# A Minibinder Against a Bacterial Adenylate Cyclase

The target is an adenylate cyclase from Pseudomonadota. Its binding site joins a helical stretch bearing several nonpolar side chains to neighbouring loops that carry charged and polar groups.

Target sequence: MAREIERRFLVRDVRILDGRKGERIVQGYLAKESGAMSTRVRIRGDRAWLTLKSPKQGYSRDEFEYAIPVADAQALLANHCAQRVVRKTRYLVDHAHHLFEVDVFEGHHAGLVVAEVELPHEQAPVSLPGWVGEEITHDARYGNFTLAVESALRASAGPAPESRHATKTSPSAPKFIVRA

Starting minibinder, 72 residues: GLIFLGMKIKLVKVYAELGINLDDDELDEELFFTLTEALPEEAQQKFIDSLTPEERKDFEKKKKEYEERRAQ

Predicted starting complex, target first:
């Protein structure tokens, strides 16, 4: 599989989305045993996909993607993802000859807005709009899998924020620092 | 190394007790620390308490390196 080059940013000004129409995305990760293929289900608008990824072998992994019926995706998301499900609305915003995909997250991650731009190579120039904030390209706290795991953790604790400990409102805030 | 693998296995066990299956083969250091920080406080403490003294020393060393990389 060809390497995808993508830069990702927090969004500082969501008003740039006012009046725009976005597309709902619901995605989740099927439960699996260690060593099995990773399986992601995604509904986007009125279409759905199943994506299979092998475990990494060094630097490589196989990836397969298939269109599936939306009704099947709905059943998989409802019953087979162990609540590792993320919901967001994706907006397409052009800037300086680049297409930014701006995702507005819902549920446990409400308040999180992430902009992504795909590039032909690592050194491709990109003019960043004024509404772009901190770059998070390499920050695993904002990865889709991390966000899905956090959603499942909240479902295990109940539908409301965890009340025994500090309220968890954003994946960007460190909750715990281990010091020597 | 083997010490880091031991820590990954223990993190995987803590998540499994919460009903969330992780794949230790997929856990690089960035994801390992990210998912450790994502745990509820009680589960995070359980994970830390499960570490051997050798594992705890390695955990603290790697955590510092992780925080330094994140600050760049």
């Amino acid at each position: 599989m060809a390497r995808e080059i993508e830069r990702r940013f927090l969004v500082r000004d969501v008003r740039i989305l006012d009046g725009r129409k976005g597309e709902r995305i619901v995605q989740g990760y099927l439960a699996k045993e260690s060593g099995a293929m990773s399986t992601r289900v995604r509904i986007r608008g009125d279409r759905a996909w199943l994506t299979l990824k092998s475990p990494k072998q060094g630097y490589s992994r196989d990836e397969f993607e298939y269109a599936i019926p939306v009704a099947d995706a709905q059943a998989l998301l409802a019953n087979h993802c162990a609540q590792r499900v993320v919901r967001k609305t994706r907006y397409l915003v052009d800037h300086a000859h680049h297409l930014f995909e701006v995702d507005v997250f819902e549920g446990h991650h409400a308040g999180l807005v992430v902009a992504e731009v795909e590039l032909p190579h690592e050194q491709a120039p990109v003019s960043l709009p004024g509404w772009v904030g901190e770059e998070i390209t390499h920050d695993a706290r904002y990865g889709n899998f991390t966000l899905a795991v956090e959603s499942a953790l909240r479902a295990s604790a109940g539908p409301a924020p965890e009340s025994r400990h500090a309220t968890k409102t954003s994946p960007s805030a460190p909750k715990f620092i281990v010091r020597a | 190394g083997l010490i880091f693998l031991g820590m990954k296995i223990k993190l995987v066990k803590v998540y499994a007790e919460l009903g969330i299956n992780l794949d230790d083969d997929e856990l690089d250091e960035e994801l390992f620390f990210t998912l450790t920080e994502a745990l509820p406080e009680e589960a995070q403490q359980k994970f830390i308490d499960s570490l051997t003294p050798e594992e705890r020393k390695d955990f603290e060393k790697k955590k510092k390196e992780y925080e330094e990389r994140r600050a760049q």

All structures here are computed, and every effect on binding is judged from those models rather than measured.

In the starting complex, binder residues Tyr15, Ile20, Leu22, Thr34 and Leu35 lie along the target's helical stretch, from Phe145 to Leu153. The loop between the binder's first two helices also makes polar contacts with target Lys32, Ser34, Arg61 and Arg84. Each trial edits the best design so far, called the incumbent, and is compared with it.

## The second helix

Trial 1: with Leu31Trp in place, the binder is predicted to fall far short of the incumbent. Leu31, in the binder's second helix, only grazes target Ala140, Phe145 and Thr146. Such light contact need not mean spare room. The tryptophan variant yields no reliable model of the complex, possibly because the rigid indole is too large for the space.

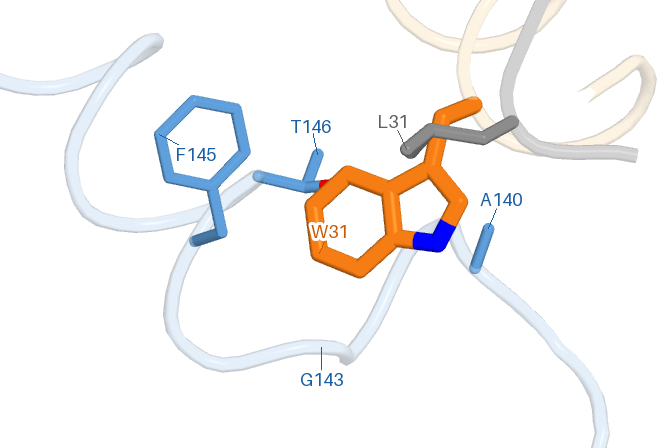
Leu31Trp near target Ala140, Phe145 and Thr146, with the old side chain in gray, the new one in orange and target residues in blue. Each close-up shows one of several predicted models, with close polar atoms joined by dashes; a bond that most other predictions lack is treated as absent in the text.

In trial 2, Ala38Tyr is predicted to weaken binding. The alanine, farther along the same helix, rests its methyl group against target Glu150. A phenol ring may crowd this close approach, although the variant cannot be placed reliably enough to tell.

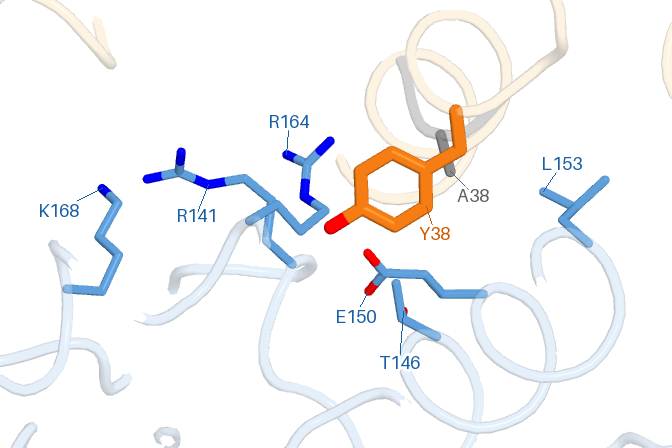
Ala38Tyr near target Thr146, Glu150 and Leu153.

## The nonpolar face and its polar border

Trial 3 tests Tyr15Asn + Leu22Tyr + Asp24Lys, and the computed verdict is strongly detrimental. In the incumbent, Tyr15 of the first helix covers target Val149 and Leu153, while in the loop Leu22 meets target Phe145 and Asp24 hydrogen-bonds to target Ser34. The variant has no dependable binding geometry. Lost nonpolar surface, added bulk and reversed charge are all plausible causes.

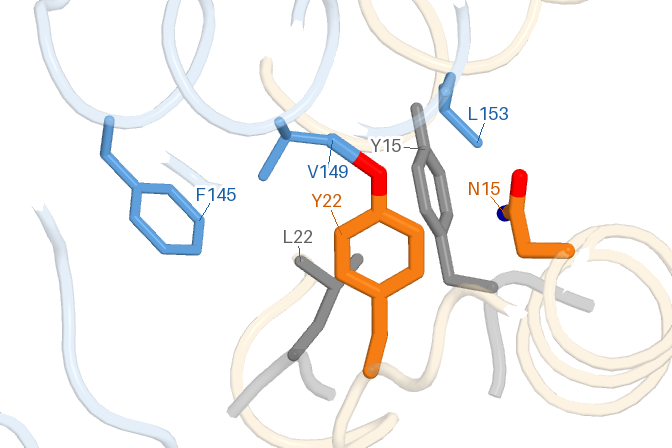
Leu22Tyr and Tyr15Asn beside target Phe145, Val149 and Leu153.

The Glu26Ala + Glu60Tyr + Arg70Met variant of trial 4 is expected to bind much less strongly, and its placement is uncertain. Alanine cannot keep the salt bridge from loop residue Glu26 to target Arg61. In the fourth helix, Glu60 has no persistent target contact, and Arg70 lies against the like-charged target Arg141. Any relief from removing that repulsion fails to rescue the combination.

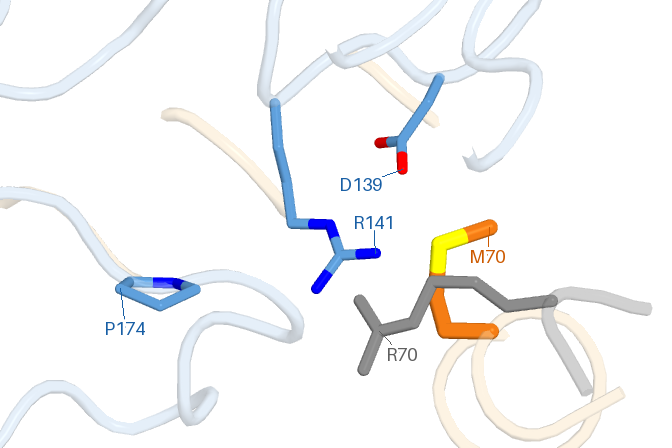
Arg70Met beside target Asp139 and Arg141.

Trial 5 puts Glu26Tyr + Glu37Ile on the binder, and predicted affinity drops below the incumbent's, with no trustworthy complex to inspect. Glu37, in the second helix, has no regular partner on the target, whereas the edit at 26 again removes the charge paired with target Arg61. This suggests that the carboxylate is useful, though neither trial isolates it.

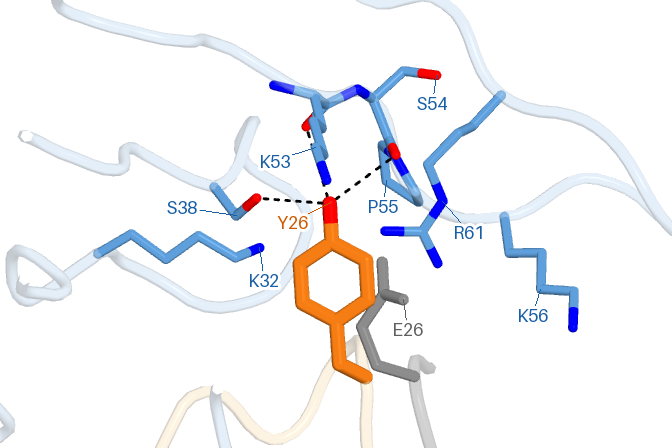
Glu26Tyr among target Lys32, Lys56 and Arg61.

With Thr34Gln in place in trial 6, the modelled binder badly underperforms the incumbent. Thr34, in the second helix, nestles against target Ala140, Arg141 and Thr146. The variant finds no convincing fit, perhaps because a long, flexible amide is a poor substitute for a compact, β-branched side chain.

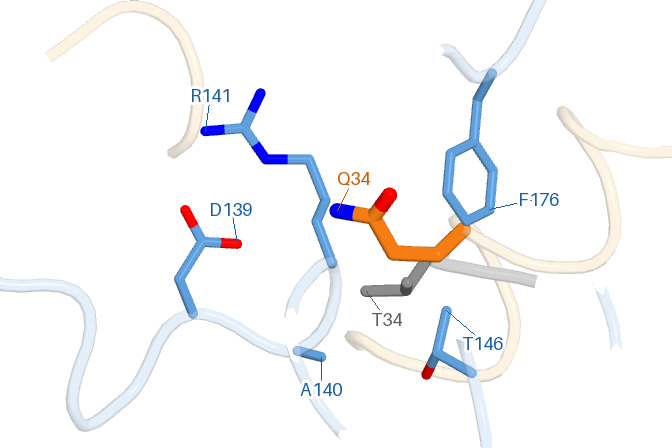
Thr34Gln near target Ala140, Arg141 and Thr146.

## The binder's loop and adjoining helices

In trial 7, Asn21Pro is predicted to strengthen binding greatly, and the variant becomes the incumbent. Asn21 contributes a backbone hydrogen bond to target Arg84. Proline keeps it and sets its ring against target Ala31, Ala82 and Arg84. Nearby, binder Ile20 now reaches Arg84, and binder Asp25 gains a salt bridge to target Lys32 and a hydrogen bond to the backbone of target Gly35, although binder Ala38 leaves target Glu150. Proline restricts backbone rotation, so it plausibly holds the loop in a complementary shape while adding nonpolar contact.

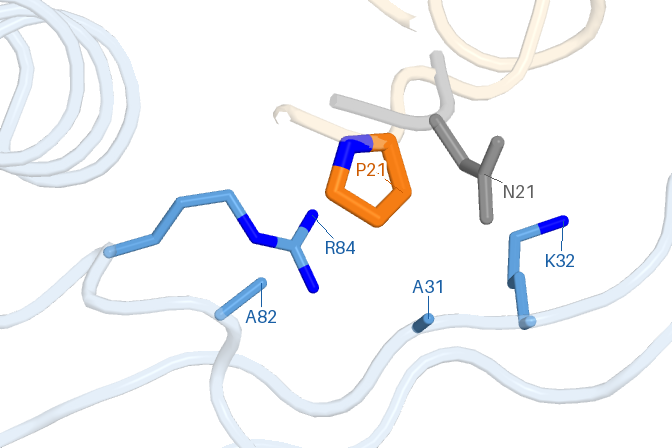
Asn21Pro with target Ala31, Lys32, Ala82 and Arg84.

Trial 8 tests Ile20Leu + Asp25Thr + Leu39His, which computation judges highly detrimental. All are loop positions. Ile20 touches target Arg84, Ala152 and Leu153, Asp25 engages target Lys32, Ser34 and Gly35, and Leu39 merely brushes Leu153. No credible complex emerges. Threonine cannot supply the charge that pairs with Lys32, but the other edits may share the blame.

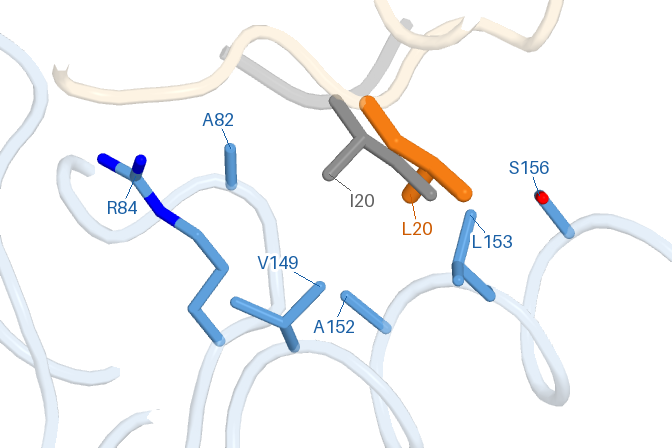
Ile20Leu near target Arg84, Ala152 and Leu153.

The Leu31Ile variant of trial 9 is expected to bind about as strongly as the incumbent, and is not retained. Leu31 by now rests on target Phe145, whereas isoleucine only skims target Ala140 and Thr146. Binder Leu22 gains contact with target Val149, and binder Glu26 gains Phe145 while losing a salt bridge to target Lys32. These exchanges seem to cancel, suggesting that an aliphatic side chain of the same size is acceptable here.

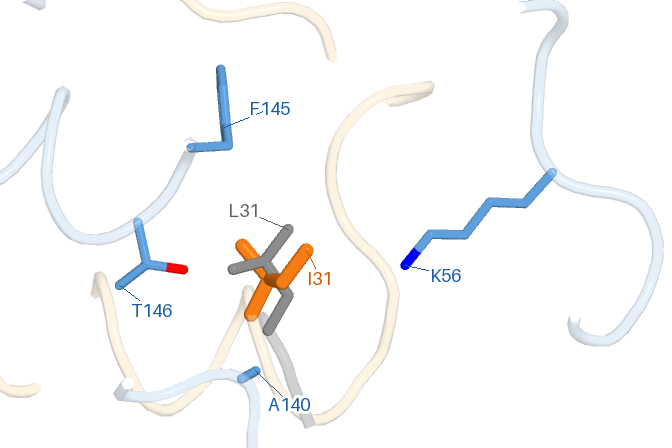
Leu31Ile beside target Ala140, Phe145 and Thr146.

Trial 10 puts Tyr15Phe + Ile20Val on the binder, and predicted affinity roughly matches that of the incumbent, which stays. Phenylalanine still covers target Val149 and Leu153, and valine still meets target Arg84, Ala152 and Leu153. Elsewhere in the binder, Ala38 regains target Glu150, Pro21 loses its packing against Arg84, and Glu26 loses salt bridges to target Lys32 and Arg61. The tyrosine hydroxyl appears dispensable.

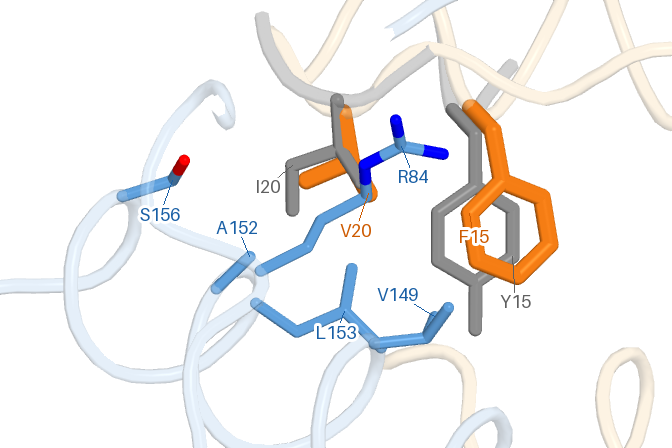
Ile20Val and Tyr15Phe with target Arg84, Val149, Ala152 and Leu153.

With Tyr15Ser + Thr34Ser in place in trial 11, the binder is predicted to do far worse, and its position on the target is unresolved. One edit removes the ring lying over target Val149 and Leu153, and the other takes a methyl group from the residue facing target Ala140, Arg141 and Thr146. Both sacrifice nonpolar surface, a likely cause that cannot be apportioned between them.

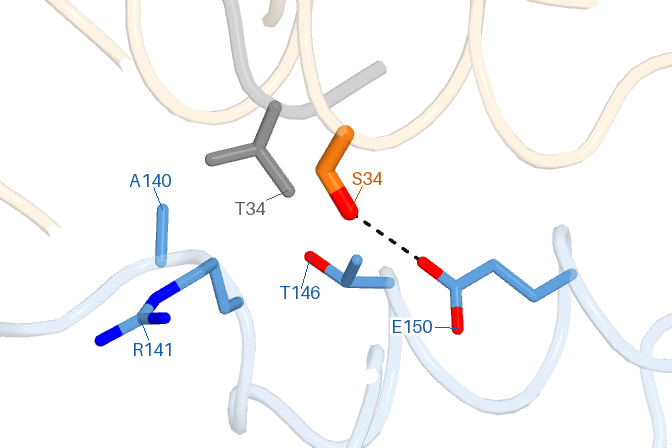
Thr34Ser near target Ala140, Arg141 and Thr146.

In trial 12, Ile20Val + Glu30Asp is predicted to strengthen binding, and both edits pass into the new incumbent. Valine preserves the contacts with target Arg84, Ala152 and Leu153. In the second helix, Glu30 grazes target Ala140, and the shorter aspartate grazes target His138 as well. These small differences do not explain the gain.

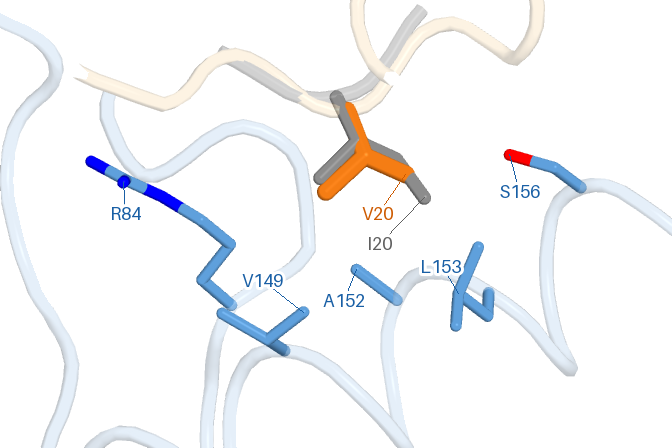
Ile20Val beside target Arg84, Ala152 and Leu153.

Trial 13 tests Leu18Asp + Leu22Arg + Leu31Tyr, and the computed effect is severely detrimental. Leu18, in the first helix, makes a backbone hydrogen bond to target Ser156. Leu22 lies against target Phe145 and Val149, and Leu31 against Phe145. The variant gives no reliable arrangement, consistent with the cost of bringing charges and a bulky ring to a largely nonpolar surface.

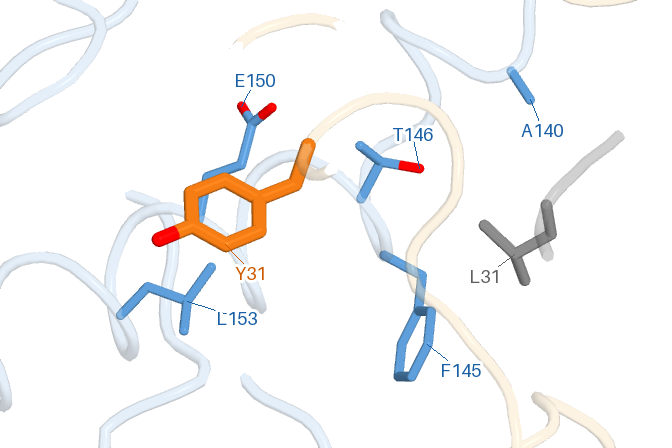
Leu31Tyr, with the variant laid onto the earlier design's pose, near target Ala140, Phe145 and Thr146.

The Asp23Pro + Glu26Thr + Leu31Phe variant of trial 14 is expected to bind far less strongly. Loop residue Asp23 forms a salt bridge with target Lys32 and a hydrogen bond to the backbone of target Ser34, and proline trades both for contact with target Phe145. Glu26 leans on Lys32, but threonine has no lasting partner. Residue 31 moves from Phe145 to target Ala140. Binder Asp25 also loses its hydrogen bond to target Gly35, and binder Asp28 its salt bridge to target Lys56. Erosion of this polar network probably contributes.

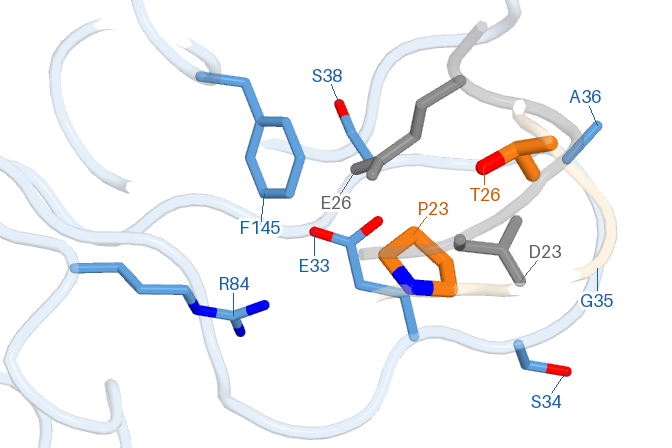
Asp23Pro and Glu26Thr with target Ser34, Gly35, Arg84 and Phe145.

## Around the target's Ala140 and Arg141

Trial 15 puts Arg70Leu on the binder, and predicted affinity is about level with the incumbent's, so arginine stays. Leucine keeps the contact with target Arg141 and removes the pairing of positive charges. That repulsion apparently costs little, perhaps because water screens it.

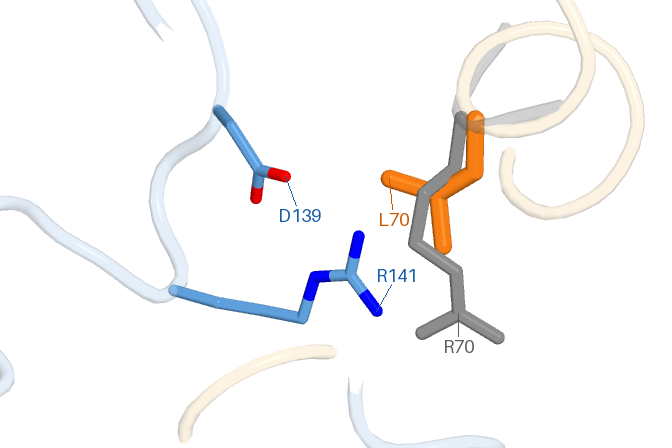
Arg70Leu beside target Asp139 and Arg141.

With Asp30Phe in place in trial 16, the modelled binder falls far behind the incumbent. Aspartate lightly touches target His138 and Ala140, and phenylalanine settles against His138. Binder Leu18 gains target Leu153, but binder Asp23 loses its packing against target Lys32, Asp24 its hydrogen bond to target Ser34, and Asp28 its salt bridge to target Lys56. Closer local contact seems to come at the expense of interactions elsewhere.

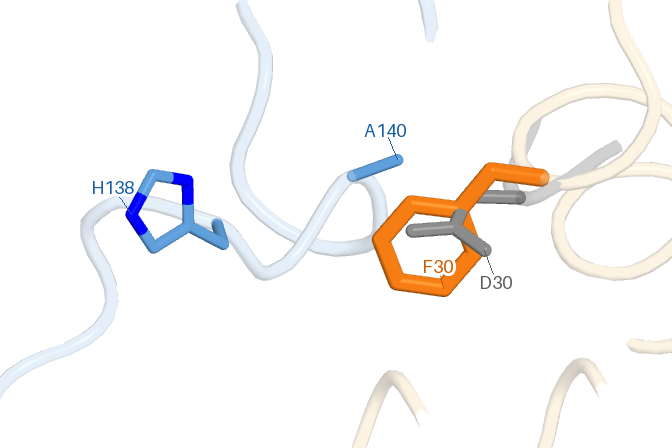
Asp30Phe next to target His138 and Ala140.

In trial 17, Asp23Ser + Leu31Ile + Thr34Ile is predicted to strengthen binding, and the variant becomes the incumbent. Serine gives up the salt bridge to target Lys32 but still touches it and keeps the hydrogen bond to the backbone of target Ser34. Ile31 retains target Phe145, and Ile34 retains target Ala140, Arg141 and Thr146. The binder shifts, and its Glu26 gains a salt bridge to target Arg84, while its Val20, Leu22 and Asp28 part from target Arg84, Phe145 and Lys56, respectively. Isoleucine at 34 keeps threonine's branching with more nonpolar surface, which may help, but no edit can be credited alone.

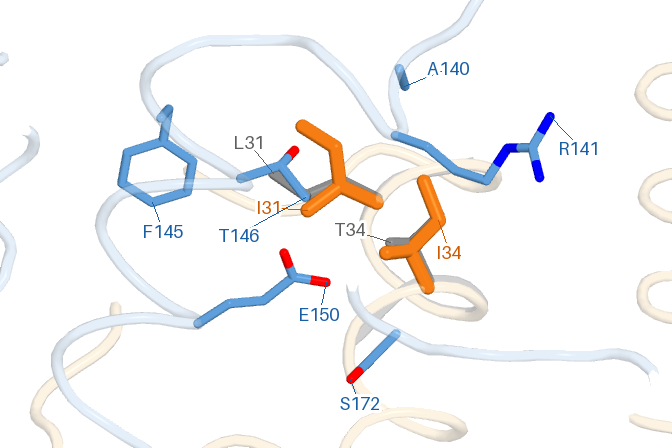
Thr34Ile and Leu31Ile, with the old binder laid onto the new pose, near target Ala140, Arg141, Phe145 and Thr146.

## The whole interface

The best design of the series carries Ile20Val + Asn21Pro + Asp23Ser + Glu30Asp + Leu31Ile + Thr34Ile. Its interface is modelled with confidence, and its predicted binding is far better than the starting design's.

Final sequence: GLIFLGMKIKLVKVYAELGVPLSDDELDEDIFFILTEALPEEAQQKFIDSLTPEERKDFEKKKKEYEERRAQ

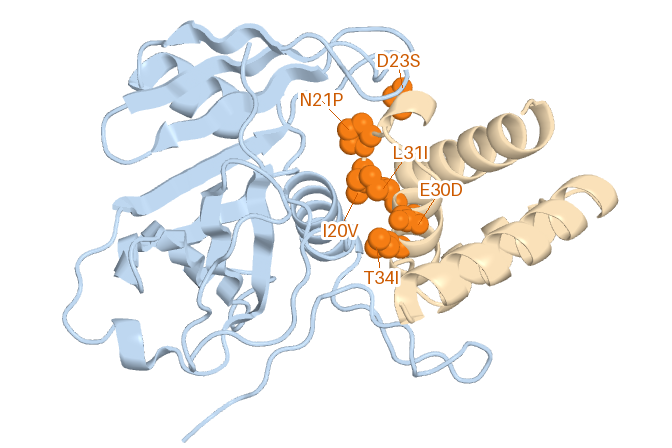
The final complex, with the target in pale blue, the binder in pale orange and side chains that differ from the start as orange spheres.

Along the target's helical stretch, the predictions favor nonpolar side chains of well-matched size. These include an aromatic ring at binder position 15 over target Val149 and Leu153, valine or isoleucine at 20 against Ala152 and Leu153, and leucines at 22 and 35 on Val149. Binder position 31 suits leucine or isoleucine beside target Phe145, and 34 suits a β-branched residue against Ala140, Arg141 and Thr146.

Facing the target's loops, they favor proline at binder position 21, the clearest single gain, along with serine or aspartate at 23 and acidic residues at 24 to 26. This segment engages target Lys32, Ser34, Gly35 and Arg84.

The predictions disfavor the aromatic replacements tried at binder positions 30, 31 and 38, and glutamine at 34. On the weaker evidence of combined edits, they also discourage small polar residues at 15, arginine or tyrosine at 22, and loss of the acidic side chains at 24 to 26.